Client: What is the target?

Consultant: A lipid/polyisoprenoid-binding YceI-like protein from Burkholderiales.

Client: Its sequence is: MKTAAFFIAALSLCGLAQAEPATYTIEPTHTFVTYEISHFGTSTNRGRFDKKEGTVQLDKAAKTGKVEISFDIASVNTGVPGMNKHLQGDDFFSSDKFPTAKFVGDKFSFNGDKVSEVQGQLTLKDKTAPVTLKATNFNCYQSPMLKREVCGGDFEAVIDRTQWGIDYGLAYGFPKNVKLIIQVEAIKQ

The starting nanobody is: QVQLVESGGGLVQPGGSLRLSCAASGFIFRDHIMSWVRQAPGEGFEWVSSIFKGGYTFDGDSAKGRFTTSRDDAKNTLYLQMSNLQPEDTGVYYCATGEDDFWYGGKESWGQGTQVTVSS

Backbone model:
């Protein structure tokens, strides 16, 4: 009578309570993008951006995700103050005019339960172009200290800086291709 | 004032060769890093090669094994010997140089370019 109808309704509701995207907040002490560019075929110049923020949505059951992450250009850190200042100038990023770089990734690929690739769009200065991030590592764990899940990994990409109009240094023999080395961790909300 | 004038471009068949020249003036040529940079139709600039004082060369991937960069400091002239040319080598080839002070910025100077066209 009433009990049978109630159980059918309860089972239908439980069947609809499926996995949904979980939102993760970028953890700034374990998240960095580092660029690499050859210096005359002899050594590798590196710099990273120390200030960033963003979120990740991840649906492990549906094997989908979305990431939005912004980097503060004025936080560029090469270990050389003069180079940091030059990179912020009009020869490169023009940080007074374009204070942030932004990546929006909305096509995640998985190998098993692990993110293997993120396709998206990188905005530098006034231009947006496609970038594909390839995972070299991905993992999730339950942090006993935070009492929350943490997901993250290591990713790499190669970009052509001239796609964003960053042409300075070609006369010095600096190539157009820049490698990105990406560390990321994000904490489940 | 810095002047860079490229010459030697033209139409060549696939597998062919060309020698580009760049006449330089307005600076102490022998003390500068000299570079070749190219631009294919509808694309951005691509660094091809550089040559230091003393003759050490550093080549981009597109140049390795096919192109040879050289300089004649007595004639203030930069050269690019290109061999085994392919249609993807088509573009405008620029001679370029910059000041050595990368730390605080430096003015880059470019020539007007010379057209290279590789087609049958």
């Amino acid at each position: 009578m009433k009990t049978a109808a109630f159980f059918i309704a309860a089972l239908s509701l439980c069947g609809l309570a499926q996995a949904e995207p979980a939102t993760y907040t970028i953890e700034p002490t374990h998240t960095f993008v580092t660029y690499e560019i050859s210096h005359f075929g002899t050594s590798t110049n590196r710099g990273r951006f120390d200030k960033k923020e963003g979120t990740v949505q991840l649906d492990k059951a549906a094997k989908t995700g979305k990431v939005e992450i912004s980097f503060d250009i004025a936080s560029v850190n090469t270990g050389v103050p003069g180079m940091n200042k030059h990179l912020q100038g009009d020869d490169f990023f023009s940080s007074d005019k374009f204070p942030t770089a932004k990546f929006v990734g909305d096509k995640f690929s998985f190998n098993g339960d692990k993110v293997s690739e993120v396709q998206g769009q990188l905005t530098l200065k006034d231009k947006t172009a496609p970038v594909t991030l390839k995972a070299t590592n991905f993992n999730c764990y339950q942090s006993p200290m935070l009492k929350r899940e943490v997901c993250g990994g290591d990713f790499e990409a190669v970009i052509d800086r001239t796609q964003w109009g960053i042409d300075y240094g070609l006369a010095y023999g600096f190539p157009k291709n820049v490698k990105l080395i990406i560390q990321v961790e994000a904490i489940k909300q | 004032q810095v002047q860079l004038v490229e010459s030697g471009g033209g139409l060549v068949q696939p597998g062919g060769s060309l020698r580009l020249s760049c006449a330089a003036s307005g600076f102490i040529f022998r003390d500068h890093i000299m570079s070749w940079v190219r631009q294919a139709p509808g694309e951005g600039f691509e660094w091809v090669s550089s040559i230091f004082k003393g003759g050490y060369t550093f080549d981009g991937d597109s140049a390795k094994g096919r192109f040879t960069t050289s300089r004649d400091d007595a004639k203030n002239t930069l050269y690019l010997q290109m061999s085994n040319l392919q249609p993807e080598d088509t573009g405008v080839y620029y001679c370029a140089t910059g000041e050595d002070d990368f730390w605080y910025g430096g003015k880059e100077s470019w020539g007007q370019g010379t057209q290279v066209t590789v087609s049958s």

Where does it sit?

Consultant: Numbering each chain sequentially, it covers the target's D167 to K176 stretch, the F40 loop and a helix bearing M83 and H86. All structures and binding effects here come from computation, not measurement.

Client: What does F58V/A96S/E108W do to affinity?

Consultant: It sharply reduces predicted affinity, leaving no reliable pose. Originally, CDR2's F58 touches target F40 and G41, while in CDR3, A96 meets target A171 and E108 hydrogen-bonds to target G169's backbone. Tryptophan may fit poorly there, but no substitution is isolated.

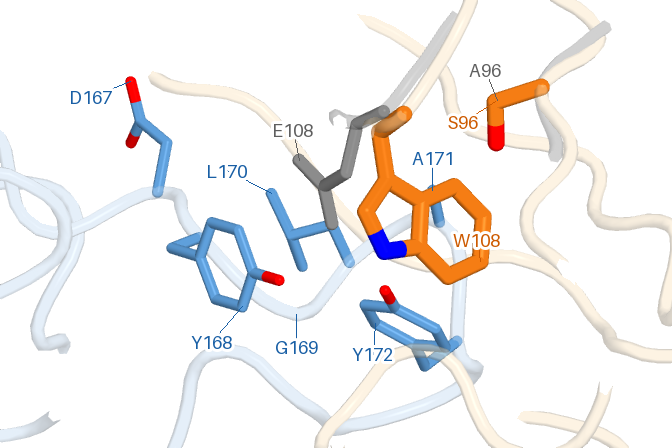
E108W and A96S overlaid on the earlier pose near target G169 and A171, with old side chains gray, new ones orange and target residues blue. Here and below, any dashes link polar atoms that lie close in one sampled model; some don't hold up in repeat predictions, and the text doesn't count them.

Client: How is binding affected by F52S?

Consultant: Positively, in the prediction, making this the best design so far. CDR2's F52 rests against target F40; serine makes no lasting contact, and binder S50 meets F40 instead. These contacts don't explain the gain.

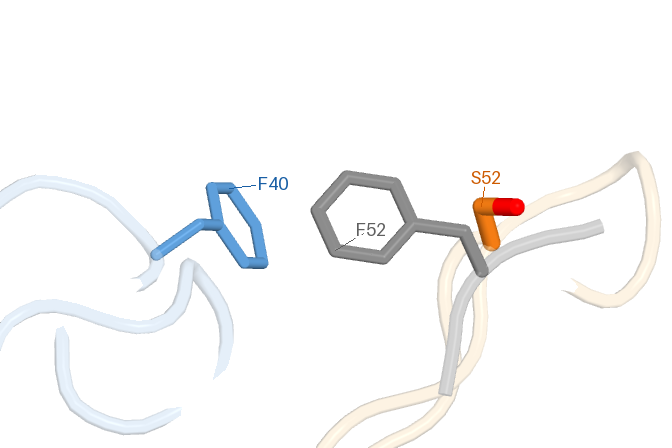
F52S beside target F40.

Client: Does adding W103E make a better or worse binder?

Consultant: A better one, as modelled, so it stays. CDR3's tryptophan lies against target V80 and M83. Glutamate keeps touching M83 and hydrogen-bonds to target H39, suggesting this spot suits a polar tip.

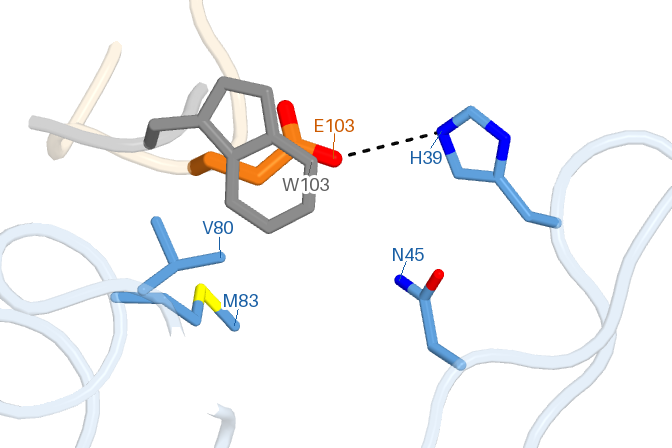
W103E with target H39, V80 and M83.

Client: What does A96S/E99D/Y104N do to affinity?

Consultant: Predicted affinity plunges, and no dependable pose emerges. Beforehand, these CDR3 residues meet target A171, Y172 and G82 respectively, E99 through its backbone. Losing nonpolar surface at 96 or 104 could matter, but the effects are inseparable.

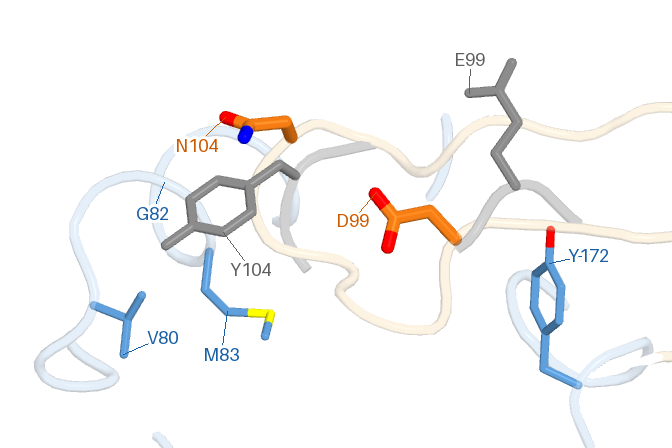
E99D and Y104N near target G82 and Y172.

Client: How does binding respond to S50I?

Consultant: Very negatively, by prediction, with no convincing placement. CDR2's small serine only grazes target Y172 and G173, so a branched isoleucine probably lacks room.

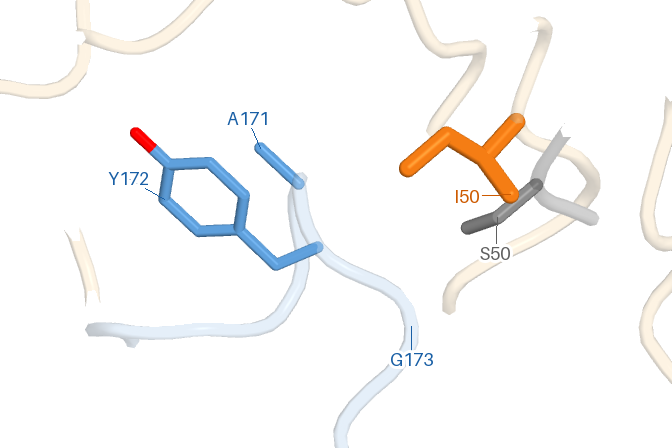
S50I near target Y172 and G173.

Client: Is the binder better or worse with F58V/T97I/G105D?

Consultant: Far worse, as computed, and its pose is uncertain. In the best design so far, F58 touches target F40, CDR3's T97 brushes target A171, and G105's backbone hydrogen-bonds to target H86. Valine shrinks a contact surface and aspartate may restrict the loop, but either explanation is conjecture.

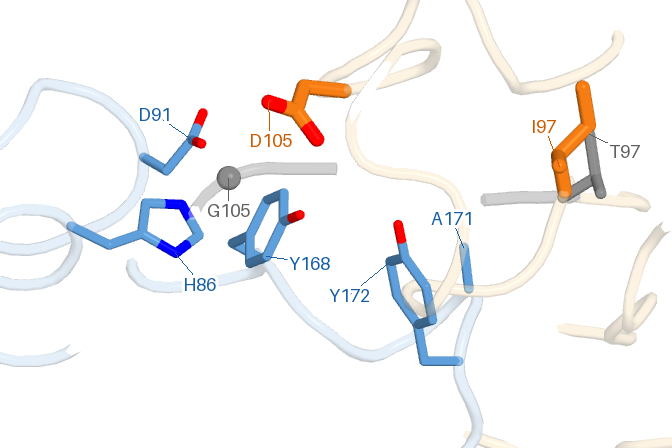
G105D and T97I overlaid on the earlier pose near target H86 and A171.

Client: What happens to affinity with D101E?

Consultant: It is expected to fall steeply. Either acid only skims target Y172, but neighboring binder F102 loses its contact with target M83 and its backbone bond to H86. The longer side chain may unsettle CDR3 despite keeping the charge.

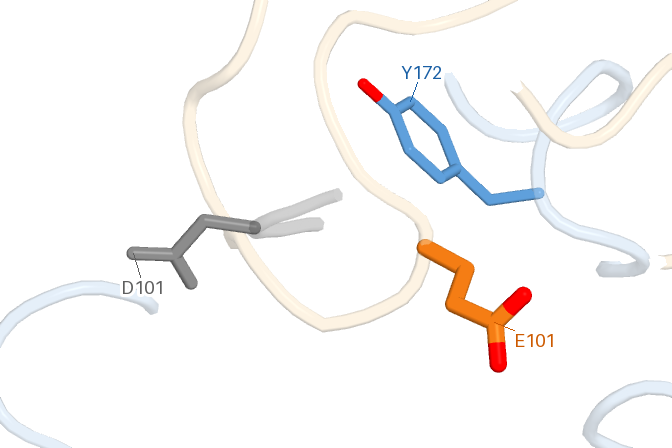
D101E near target Y172, with the old binder overlaid on the new pose.

Client: How is binding affected by I33L?

Consultant: Favorably, in the model, and it is carried forward. CDR1's isoleucine contacts target Y172; leucine reaches target F40 as well. Moving the branch outward apparently lets it bridge the aromatic rings.

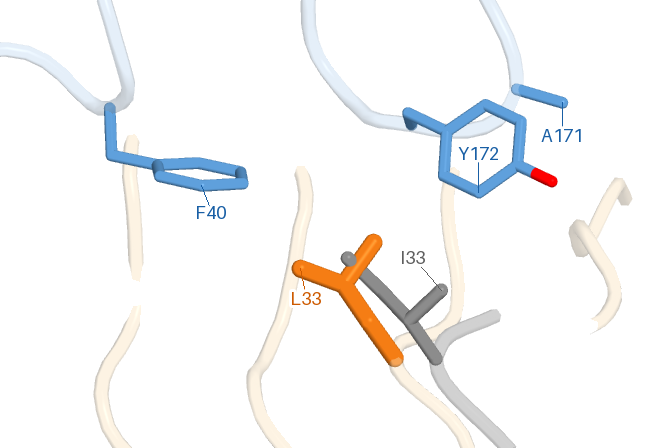
I33L with target F40 and Y172.

Client: Does I28T/S52F/F58Y give a better or worse binder?

Consultant: A better predicted binder, now the best design so far. CDR1's position 28 stays off the interface, and the restored F52 meets target F40 again. Y58 keeps phenylalanine's contact with F40 and adds hydrogen bonds to target S38 and G41's backbone. Its hydroxyl is a plausible contributor, though not tested alone.

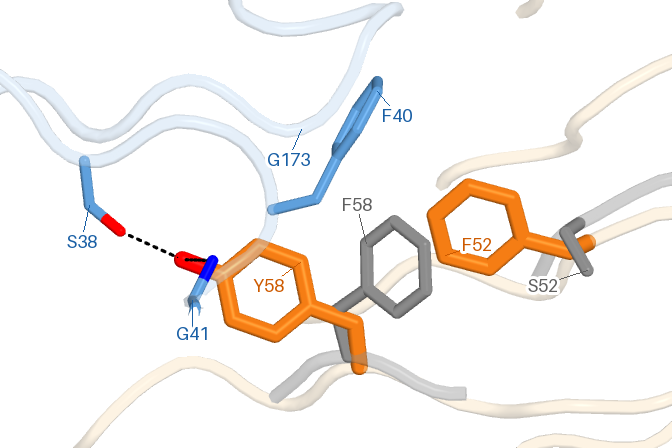
F58Y and S52F with target S38, F40 and G41.

Client: What does F102G do to affinity?

Consultant: It lowers predicted affinity. This CDR3 ring nestles among target M83, F92, Y168, Y172 and F174, while its backbone bonds to H86. Glycine just brushes the tyrosines, presumably leaving that hydrophobic patch uncovered and loosening the loop.

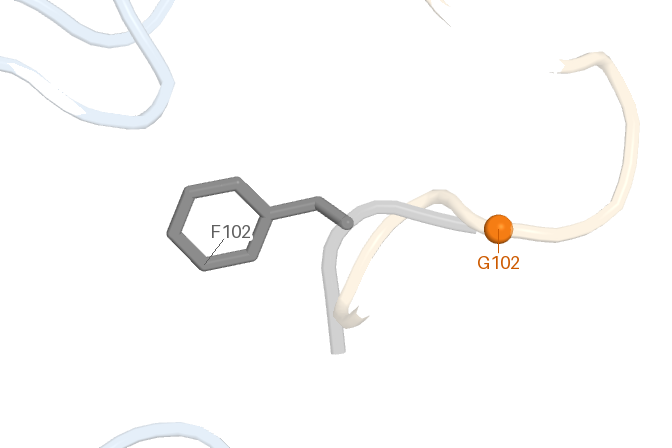
F102G, with the old binder overlaid on the new pose and no target residue close enough to draw.

Client: How is binding affected by T97I alone?

Consultant: Hardly at all, by prediction, so threonine stays. Both side chains merely graze target A171, offering little to gain from extra hydrophobicity. Binder D100 picks up a backbone bond to target Y172 without evident benefit.

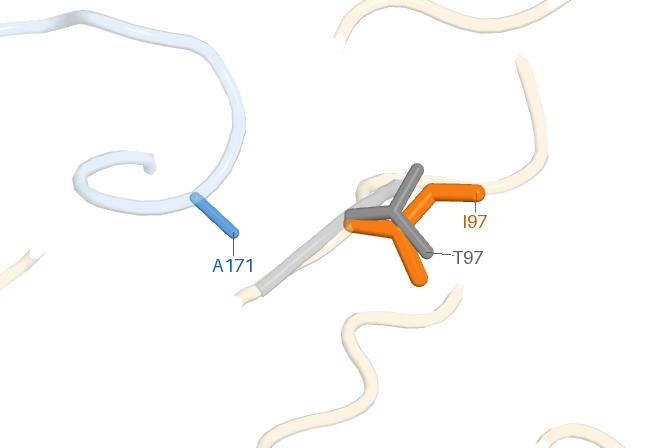
T97I beside target A171.

Client: Better or worse with F52L/F102P/E103Q?

Consultant: Better, as modelled, and all are kept. L52 takes over the contact with target F40. P102 covers less than phenylalanine but retains target Y168, Y172 and F174 and the backbone contact with H86. Q103 still touches target M83 and adds a backbone bond to H86, while binder Y56 bonds to F40's backbone. Proline may stiffen CDR3 helpfully, though the credit can't be divided.

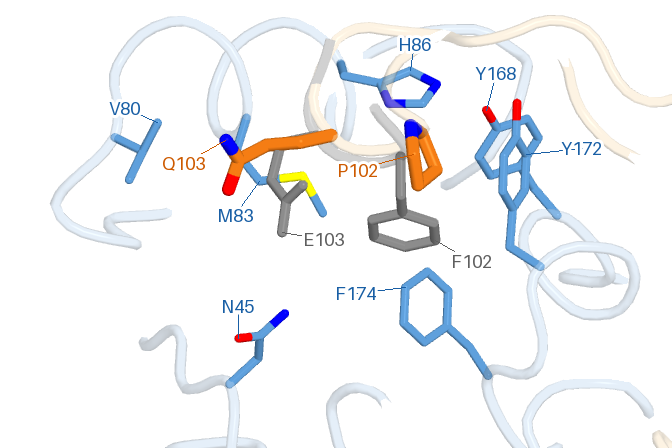
F102P and E103Q with target M83, H86, Y168, Y172 and F174.

Client: What does S35A do to affinity?

Consultant: It greatly reduces predicted affinity. CDR1's serine hydrogen-bonds to target A171's backbone. Alanine still touches A171 but lacks the hydroxyl, so that bond appears to be an anchor.

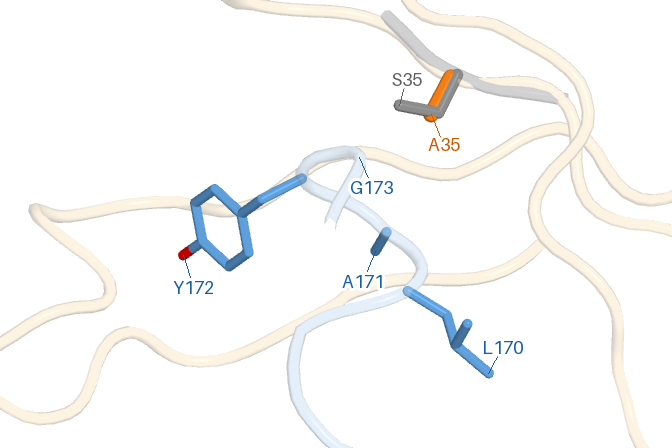
S35A beside target A171.

Client: How does binding respond to Y58G/Q103K/K107R?

Consultant: Very poorly, in the prediction. G58 gives up the bonds to target S38 and G41, and K103 loses hold of target M83 and H86. CDR3's R107 gains a backbone bond to target Y172, and binder E43 forms a salt bridge with target K176. Those gains seem insufficient, though no single substitution can be blamed.

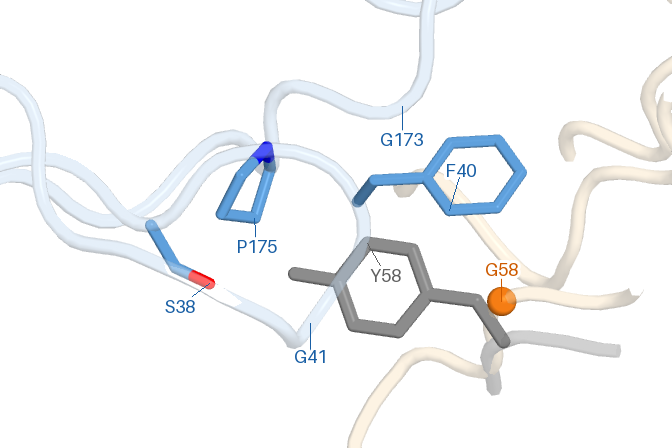
Y58G near target S38, F40 and G41.

Client: Does P102M make a better or worse binder?

Consultant: A worse one, as computed. Proline sits against target Y168, Y172 and F174, whereas methionine only skims Y172, and backbone bonds from binder positions 100, 102 and 103 disappear. With phenylalanine also accommodated here, a ring's shape may matter more than hydrophobicity alone.

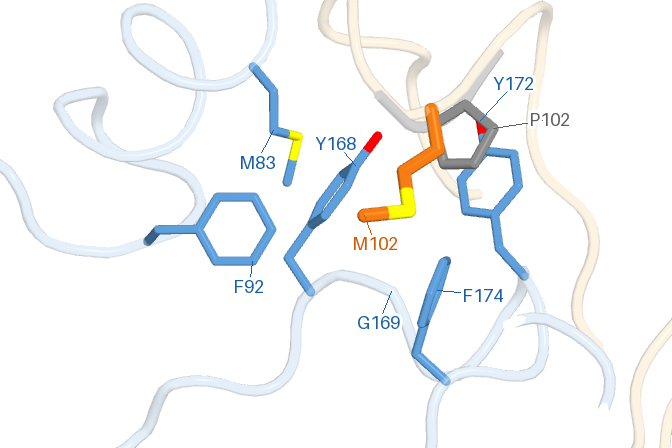
P102M near target Y168, Y172 and F174.

Client: What does S35H/S50I/A96Y do to affinity?

Consultant: Predicted affinity drops drastically, with no trustworthy pose. Small binder residues facing target A171 to G173 all become bulky, and S35's hydroxyl goes. Crowding is likely, although S50I was already damaging alone.

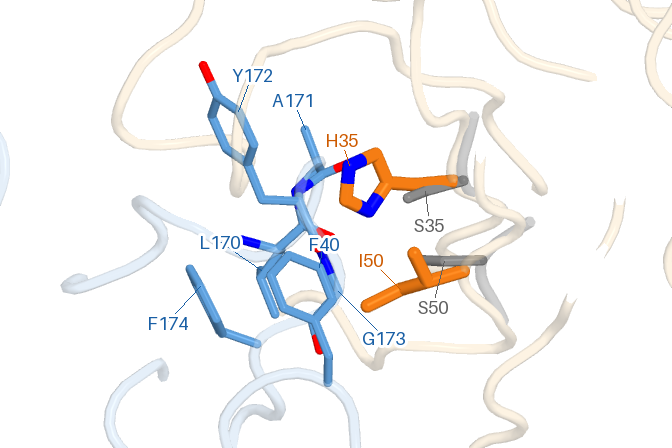
S35H and S50I overlaid on the earlier pose near target A171, Y172 and G173.

Client: Which design is best overall?

Consultant: The one carrying I28T/I33L/F52L/F58Y/F102P/W103Q, predicted to bind far better than the start, with a confidently modelled interface.

Its sequence is: QVQLVESGGGLVQPGGSLRLSCAASGFTFRDHLMSWVRQAPGEGFEWVSSILKGGYTYDGDSAKGRFTTSRDDAKNTLYLQMSNLQPEDTGVYYCATGEDDPQYGGKESWGQGTQVTVSS

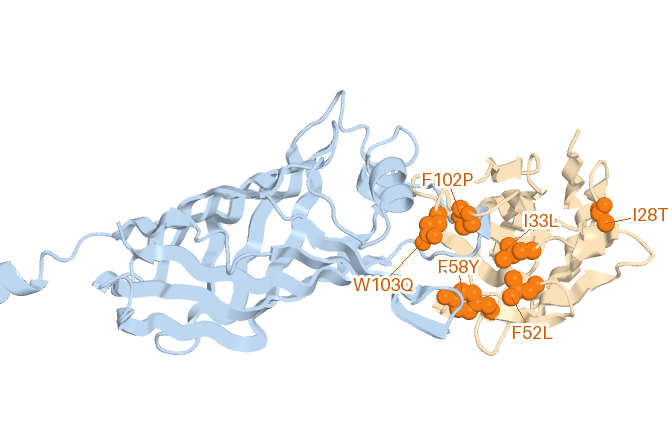
The final complex, target pale blue and binder pale orange, with side chains that differ from the start as orange spheres.

Client: So what does this target want from a binder?

Consultant: The predictions favor a close fit around target L170 to Y172. Binder S35 supplies a hydroxyl to A171's backbone, S50 and A96 stay small, E108 bonds to the target backbone, and framework V37, F45 and W110 cover L170.

At the target's F40 loop, they favor leucine at binder position 33 and, less certainly, tyrosine at 58, combining ring contact with hydrogen bonds. Position 52 tolerates several side chains.

In CDR3, they favor proline or phenylalanine at 102 against the target's aromatic patch, glutamate or glutamine at 103 beside target M83, and a loop shape that preserves backbone bonds to target H86, Y168 and Y172. They argue against removing S35's hydroxyl, putting isoleucine at 50, lengthening D101, or placing glycine or methionine at 102.